Antibody variants against a bacterial YlxR domain-containing protein

The surface that this antibody Fv covers on its target, a bacterial YlxR domain-containing protein, is rich in arginine and lysine and spans several strands, a helix and nearby loops.

Target sequence: MKGKKKSPLRKCVITNDMKPKKELIRIVRTPEGEVLLDHTSKKSGRGAYISSDQSVIEEAKKKNTLARHLKVDIPEQLYEELLLEANKGNKS

Starting design: VH: QVQLVQSGAEVKKPGSSVKVSCKASGGTFSDDEHHWVRQAPGQGLEWMGEISPIDGSTDYNQRFKGRVTITADESTSTAYMELSSLRSEDTAVYYCARLRLAPDGEVTVIWGQGTLVTVSS VL: DIVMTQTPLSLSVTPGQPASISCRSSQSLGKSQAKRGIHWYLQKPGQSPQLLIYELSNRASGVPDRFSGSGSGTDFTLKISRVEAEDVGVYYCMQRDKPPDTFGQGTKLEIK

Here is the predicted structure of the unmutated complex.
């Protein structure tokens, strides 16, 4: 396919699947130790990507996968924010 | 099976820099954390820093006060550690290590063979 | 930085007997979500280190079940239920709960 490149691929740390960045949510531990959703993909710090998918986020919480990758505890509030983000484009 | 092969031993003068390479064979660089650990003669292990495979971010041991720089070249599956402003106490064997965090929770670690760096005048 | 203190620094064991190595951290570990606590490495003579125990008590692939890790808070232990000749080397505890990762000073295990 010649021409314009597609969105960069990143690995979901839960599934190990490579996905376009637009299908992933970046979480970052900042140099100050704060853990945030990073909508810009530009915040400084140690990052990880997770699928924007409810079942994947629930598995991440159950297994503490984000904490292991970011070397920091993940606030309960952050999981709530992740679930909200995953549901924005999904109406049941 | 993945192996980590490091560059050869070096003899350096105080005040110079050294850059040690660590090439992964039989696997991909992007799967794992890459760590650097050193061991002075007759001494224990000292963690120097790491580079994340996910976003290329680095974490350094502040005991080195900015003298250490860790980089990676995904196209060659090679990580590098550069230590500047060398002193005699930097004489050590320098190891690279690759750490994998599997989705099921398993941790595996593979170490390079070590690179002796001798700093003497 | 979290300081990891090992005792004893040297241990001489008759083959077949148990061995126990203690590691104490300067701050409480193991409250993390990943239960990252402490890891144990063995460096056999002339070799690179190898992982024995990860995240407090999990044996790495290929590690015999005579090795076990336990502990909580600031006090952690590696036990070898029955020492064999191949177990000689230097044992290190290590934490990665809070950067920078830090190792204990090592415990040399020898056979009597």
């Amino acid at each position: 396919m010649k021409g314009k490149k597609k969105s960069p691929l990143r690995k979901c740390v839960i599934t190990n699947d490579m996905k376009p960045k637009k299908e992933l949510i970046r979480i970052v531990r900042t140099p100050e130790g704060e853990v945030l959703l990073d909508h810009t993909s530009k915040k400084s710090g140690r990052g990880a990507y997770i699928s924007s998918d409810q079942s994947v986020i629930e598995e991440a919480k159950k297994k503490n996968t984000l904490a292991r990758h970011l070397k920091v505890d993940i606030p309960e509030q952050l999981y709530e924010e992740l679930l909200l983000e995953a549901n924005k484009g999904n109406k049941s | 099976q993945v192996q980590l092969v490091q560059s050869g031993a070096e003899v350096k003068k105080p005040g110079s820099s050294v850059k040690v390479s660590c090439k992964a064979s039989g696997g991909t660089f992007s799967d794992d954390e890459h760590h650097w650990v050193r061991q002075a003669p007759g001494q224990g292990l000292e963690w120097m820093g790491e580079i994340s495979p996910i976003d290329g971010s680095t974490d350094y041991n502040q005991r080195f006060k900015g003298r250490v720089t860790i980089t990676a070249d995904e196209s060659t599956s090679t990580a590098y550690m550069e230590l500047s402003s060398l002193r005699s106490e930097d004489t050590a064997v320098y190891y690279c290590a690759r750490l994998r965090l599997a989705p099921d929770g398993e941790v595996t670690v593979i170490w390079g063979q070590g690179t002796l760096v001798t700093v003497s005048s | 930085d979290i300081v990891m203190t090992q005792t004893p620094l040297s241990l001489s064991v008759t083959p077949g007997q148990p061995a126990s190595i203690s590691c104490r951290s300067s701050q409480s570990l193991g409250k993390s979500q990943a239960k990252r606590g402490i890891h144990w490495y063995l460096q056999k003579p002339g070799q690179s280190p190898q992982l024995l125990i990860y995240e407090l008590s999990n044996r790495a692939s290929g590690v015999p079940d005579r090795f076990s890790g336990s502990g909580s808070g600031t006090d952690f232990t590696l036990k070898i239920s029955r020492v064999e000749a191949e177990d000689v080397g230097v044992y290190y505890c290590m934490q990665r709960d809070k950067p920078p990762d830090t190792f204990g000073q090592g415990t040399k295990l020898e056979i009597k």

All structures and all changes in binding described here are computed predictions, and none is confirmed by measurement. Numbering is sequential along each chain and follows no antibody scheme. Antibody residues are labeled heavy-chain or light-chain, and all others belong to the target.

At the start, acidic heavy-chain residues pair with K11, R26, R29 and R46 on the strands, while both chains meet R68 on the helix and K71 in the following loop. Each round alters the best design so far, called the reference, and is compared with it.

Round 1. Heavy-chain G56D puts an aspartate in CDR-H2, where the glycine has no lasting target contact. The change is computed to be favorable and enters the reference. The aspartate finds no steady partner either, but heavy-chain I54 moves from A48 and Y49 to R10, and light-chain R36 gains a hydrogen bond to the K71 backbone. Extra negative charge may suit this basic surface, or replacing glycine may reshape the loop.

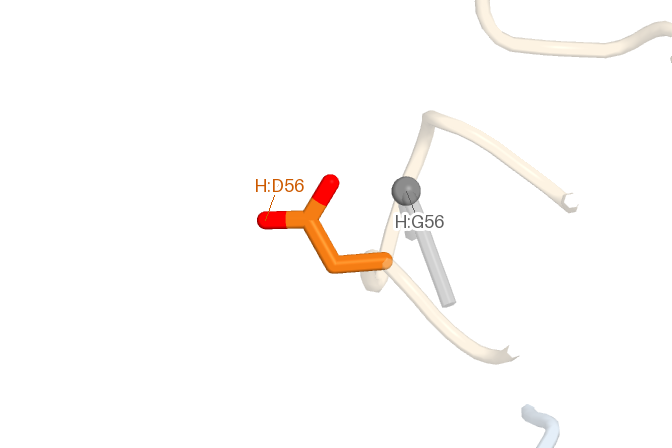
Heavy-chain G56D, with the old residue gray and the new one orange; target residues, blue in close-ups, are too distant to appear here. Here and below, any dashes link polar atoms that lie close in one sampled model; some don't hold up in repeat predictions, and the text doesn't count them.

Round 2. Heavy-chain S57Q and G105R come with light-chain E55A. The serine rests against R46, the glycine backbone hydrogen-bonds to R68, and the glutamate forms a salt bridge with R68. Together they are computed to be strongly unfavorable, so the reference stands. The variant cannot be placed reliably on the target. Adding a positive charge near R68 while removing a negative one could cause repulsion, but no single change can be blamed.

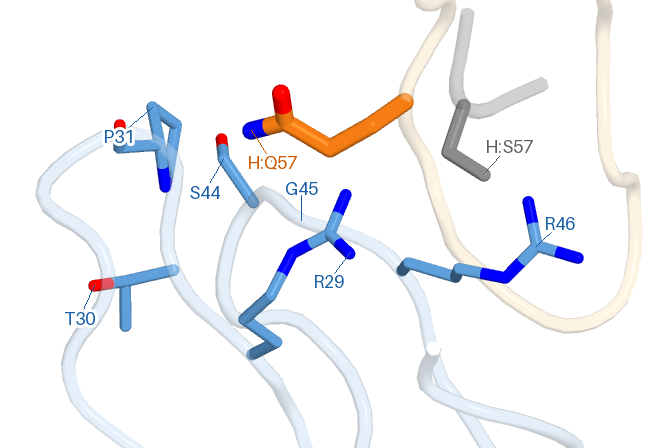
Heavy-chain S57Q, laid onto the earlier pose, near target R29, G45 and R46.

Round 3. Heavy-chain E33W replaces a glutamate paired with R46 and K71. Light-chain Q33I replaces a glutamine that lies against N64 and A67 and hydrogen-bonds with D73 and I74. The pair is computed to be highly unfavorable and is dropped. The modelled binding position is too uncertain to give new contacts. Both changes exchange polar groups for hydrophobic bulk, which plausibly fits these charged and polar partners poorly.

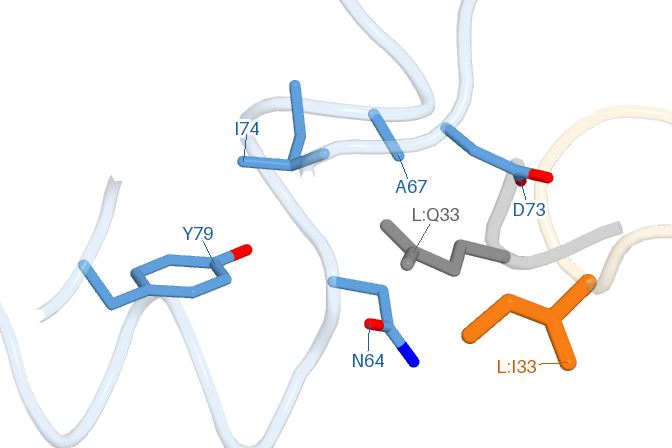
Light-chain Q33I among target N64, A67, D73, I74 and Y79.

Round 4. Light-chain S32K lengthens a CDR-L1 residue that only grazes D73. The effect is computed to be neutral, and the serine stays. The pose shifts, leaving the lysine in faint contact with N64, while heavy-chain I54 trades R10 for Y49. Gains and losses around the interface appear to cancel.

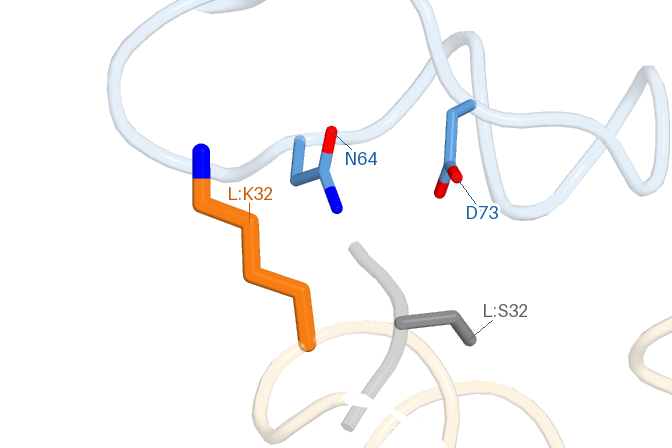
Light-chain S32K beside target N64 and D73.

Round 5. The heavy chain takes T28N, D32Y and D55A. Its T28 brushes K11, its D32 has no regular partner, and its D55 pairs with R26 and hydrogen-bonds to the G47 backbone. This combination is computed to be strongly favorable and becomes the reference. In a shifted pose, the alanine lies against R46 and makes a backbone-to-backbone hydrogen bond with G47. The asparagine and tyrosine make no lasting contact, but heavy-chain D56 now forms a salt bridge with R10. The benefit may come from this reseating and cannot be assigned to one change.

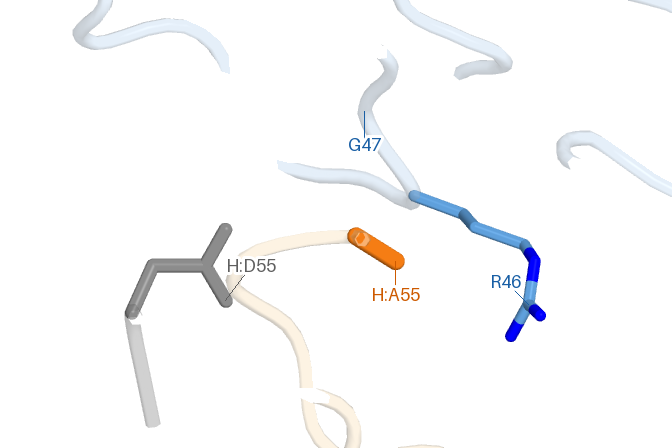
Heavy-chain D55A at target R46 and G47, with the old binder laid onto the new pose.

Round 6. Heavy-chain A55D is combined with light-chain G30P and Q33L. In the reference, the alanine meets R46 and G47, the glycine skims D73, and the glutamine leans on N64. The result, computed to be highly unfavorable, is not kept. The pose moves: the aspartate regains R26, the leucine contacts N64 and D73, and the proline has no steady partner. Salt bridges from heavy-chain D56 to R10 and heavy-chain D59 to R46 disappear. Proline or leucine may disturb CDR-L1, though this round does not separate the changes.

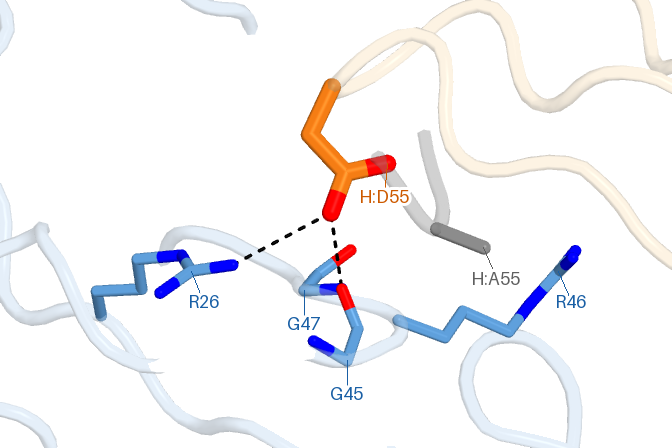
Heavy-chain A55D near target R26, R46 and G47, with the old binder laid onto the new pose.

Round 7. Light-chain P99S and P100T replace adjacent CDR-L3 prolines, the first resting on R29 and K71, the second without stable target contact. The pair is computed to be favorable and is carried forward. The serine scarcely reaches R29 and the threonine finds no partner. Elsewhere, heavy-chain S57 meets R46, light-chain S32 hydrogen-bonds to N64, and light-chain R36 contacts V72. Freeing the backbone from the proline rings may let the surrounding loops settle better.

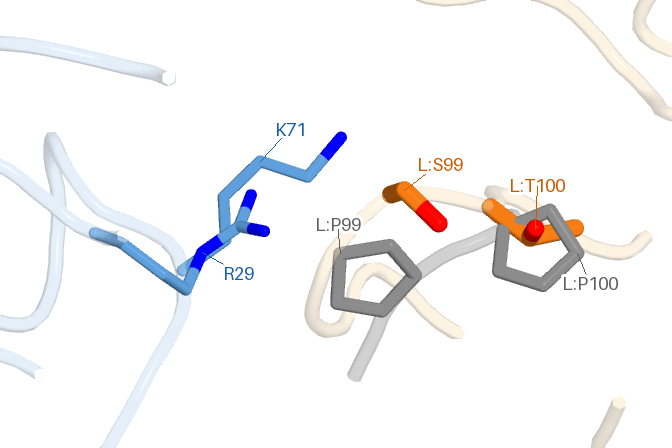
Light-chain P99S and P100T with target R29 and K71.

Round 8. Light-chain K98Q removes the charge from a residue whose backbone hydrogen-bonds to R29 and K71. Binding is computed to be essentially unchanged, and the reference keeps lysine. Glutamine retains backbone bonds to both partners, suggesting that the main chain matters more here than the positive charge.

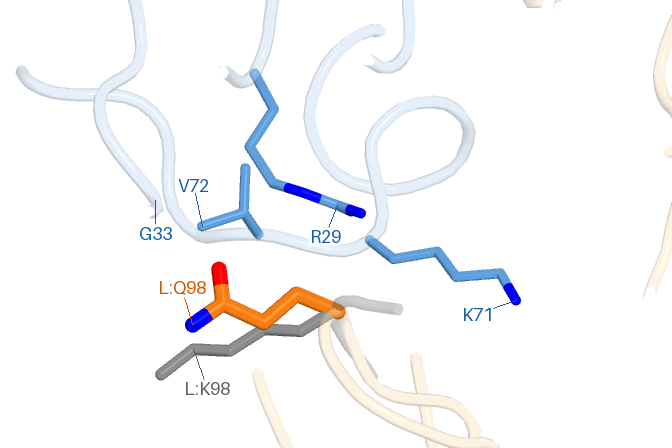
Light-chain K98Q near target R29, K71 and V72.

Round 9. Heavy-chain L101I alters a CDR-H3 leucine lying against R68 and H69, while light-chain S99P restores proline where serine lightly touches R29. These changes are computed to be unfavorable and are set aside. Isoleucine keeps both helix contacts, but light-chain K98 loses its backbone bonding to K71. Proline may constrain its neighbor, although a cost from isoleucine's different branching is also possible.

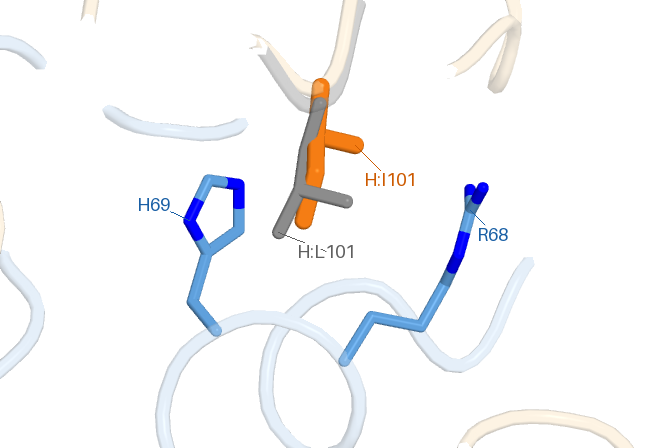
Heavy-chain L101I at target R68 and H69.

Round 10. Heavy-chain S30G and S57H accompany light-chain R36Y. The first serine grazes K11 and the second rests on R46. The arginine lies along A67, R68 and V72 and forms a salt bridge with D73. The set is computed to be unfavorable, leaving the reference in place. Glycine still grazes K11, and histidine contacts R46 and hydrogen-bonds to the G45 backbone. Tyrosine keeps only A67 and R68, and light-chain S32 loses its bond to N64. Giving up the charge pair with D73 is a plausible cost.

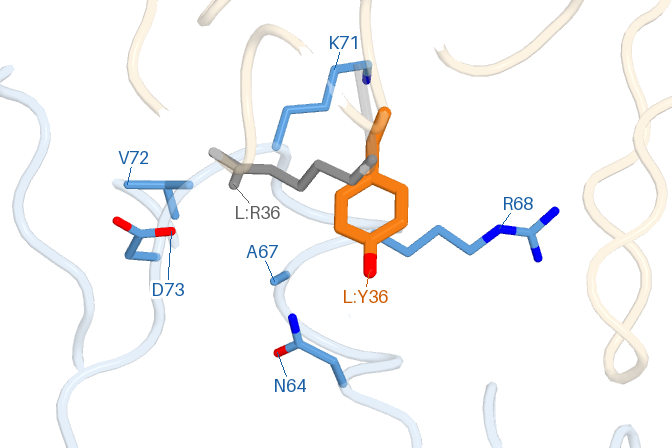
Light-chain R36Y among target A67, R68, V72 and D73.

Round 11. Heavy-chain S30R introduces a long basic side chain where serine just reaches K11. It is computed to be neutral and is not adopted. The arginine sits near the like charge of R10, perhaps tolerated because a flexible side chain at the rim can remain solvated.

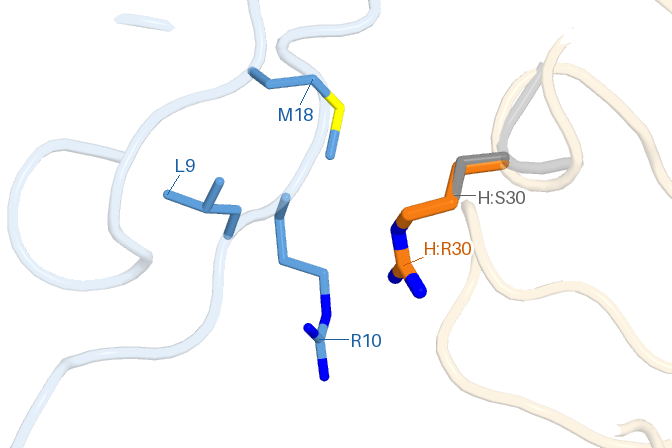
Heavy-chain S30R near target L9, R10 and M18.

Round 12. Heavy-chain D31W and I54L join light-chain K98D. The original aspartate pairs with K11, the isoleucine loosely touches residues including V13 and Y49, and the lysine backbone bonds to R29 and K71. Computed to be unfavorable, the trio is discarded. Tryptophan and leucine both lie against K11 and M18, and the new aspartate keeps a backbone bond only to K71. The K11 salt bridge is gone, as are the links from heavy-chain E50 to K71 and heavy-chain A55 to G47. New packing and new bonds to K21 and R26 apparently do not repay these losses.

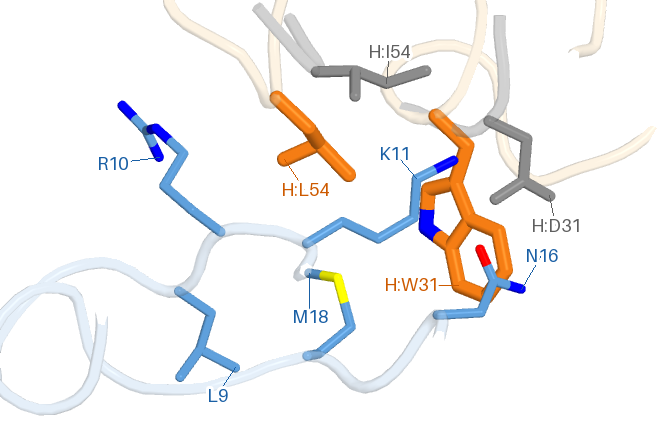
Heavy-chain I54L and D31W near target R10, K11 and M18, with the old binder laid onto the new pose.

Round 13. Heavy-chain L101R replaces the leucine that covers R68 and H69. This single change is computed to be unfavorable, so leucine remains. The arginine still touches R68 but leaves H69, and heavy-chain G105 loses its backbone bond to R68. Repulsion between the two arginines probably unsettles CDR-H3.

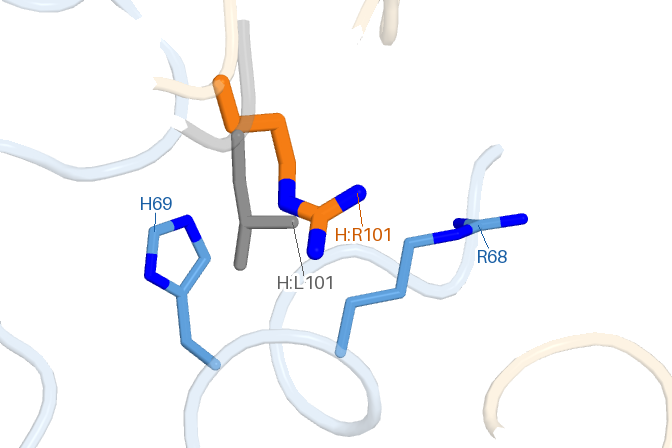
Heavy-chain L101R beside target R68 and H69.

Round 14. Heavy-chain A55D is made alone, at the alanine that contacts R46 and G47. The outcome is computed to be neutral, and alanine is retained. The aspartate pairs with R26 while heavy-chain D56 loses R10, possibly an even trade. This suggests that the light-chain changes matter to the loss in round 6, and that alanine alone is unlikely to explain the gain in round 5.

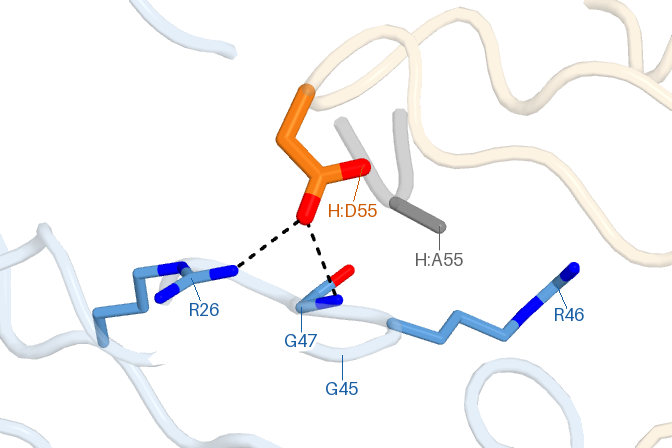
Heavy-chain A55D with target R26, G45, R46 and G47, the old binder laid onto the new pose.

Round 15. Heavy-chain D59E comes with light-chain E55W and K98Q. The aspartate pairs with R46, the glutamate with R68, and the lysine backbone bonds to R29 and K71. Overall they are computed to make little difference, and the reference holds. The longer acid reaches both R29 and R46, tryptophan lies against R68, and glutamine makes only glancing contacts. The added salt bridge and aromatic packing may offset the bonds lost.

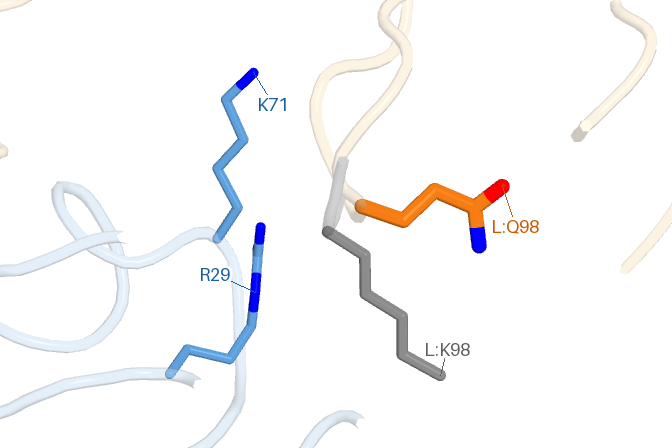
Light-chain K98Q with target R29 and K71.

Round 16. Heavy-chain S30V puts a branched nonpolar residue in place of the serine that brushes K11. The change is computed to be neutral and is left out. Valine touches K11 just as lightly, and heavy-chain I54 gains contact with H69. As with arginine, the position seems too peripheral to matter much.

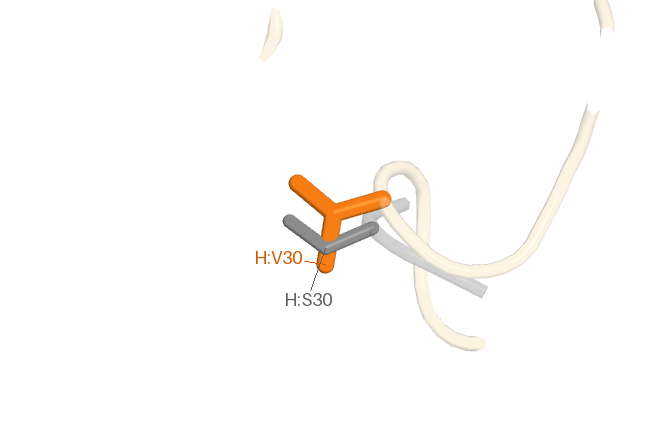
Heavy-chain S30V, with no target residue near enough to be drawn.

The best design overall is the reference from round 7, carrying heavy-chain T28N, D32Y, D55A and G56D with light-chain P99S and P100T. Its modelled interface is confident, and relative to the start these changes are computed to be strongly favorable.

Final design: VH: QVQLVQSGAEVKKPGSSVKVSCKASGGNFSDYEHHWVRQAPGQGLEWMGEISPIADSTDYNQRFKGRVTITADESTSTAYMELSSLRSEDTAVYYCARLRLAPDGEVTVIWGQGTLVTVSS VL: DIVMTQTPLSLSVTPGQPASISCRSSQSLGKSQAKRGIHWYLQKPGQSPQLLIYELSNRASGVPDRFSGSGSGTDFTLKISRVEAEDVGVYYCMQRDKSTDTFGQGTKLEIK

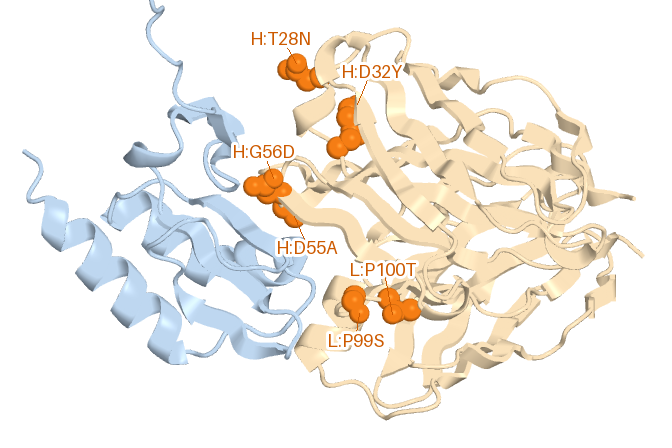
The final complex, with the target pale blue, the binder pale orange and side chains that differ from the start as orange spheres.

The predictions favor a binder that meets this target's positive charges with well-placed acids. Heavy-chain D31 pairs with K11 and heavy-chain D56 with R10. Heavy-chain E33, E50 and D59 surround R46, while heavy-chain E50 and light-chain D101 hold K71. Light-chain E55 pairs with R68, though tryptophan is tolerated there in one combination. The target's acidic D73 takes a basic partner, light-chain R36.

Beyond charge pairing, the predictions favor nonpolar heavy-chain L101 against R68 and H69, and serine and threonine over prolines at light-chain positions 99 and 100. Heavy-chain G105 and light-chain K98 supply backbone hydrogen bonds. Heavy-chain position 55 accepts alanine or aspartate, and heavy-chain position 30 tolerates varied side chains.

The clearest thing to avoid is a positive charge in CDR-H3 next to R68. Replacing heavy-chain D31 or E33, or light-chain Q33 or R36, with hydrophobic or aromatic residues also accompanies weaker predicted binding, although that evidence comes only from combined changes.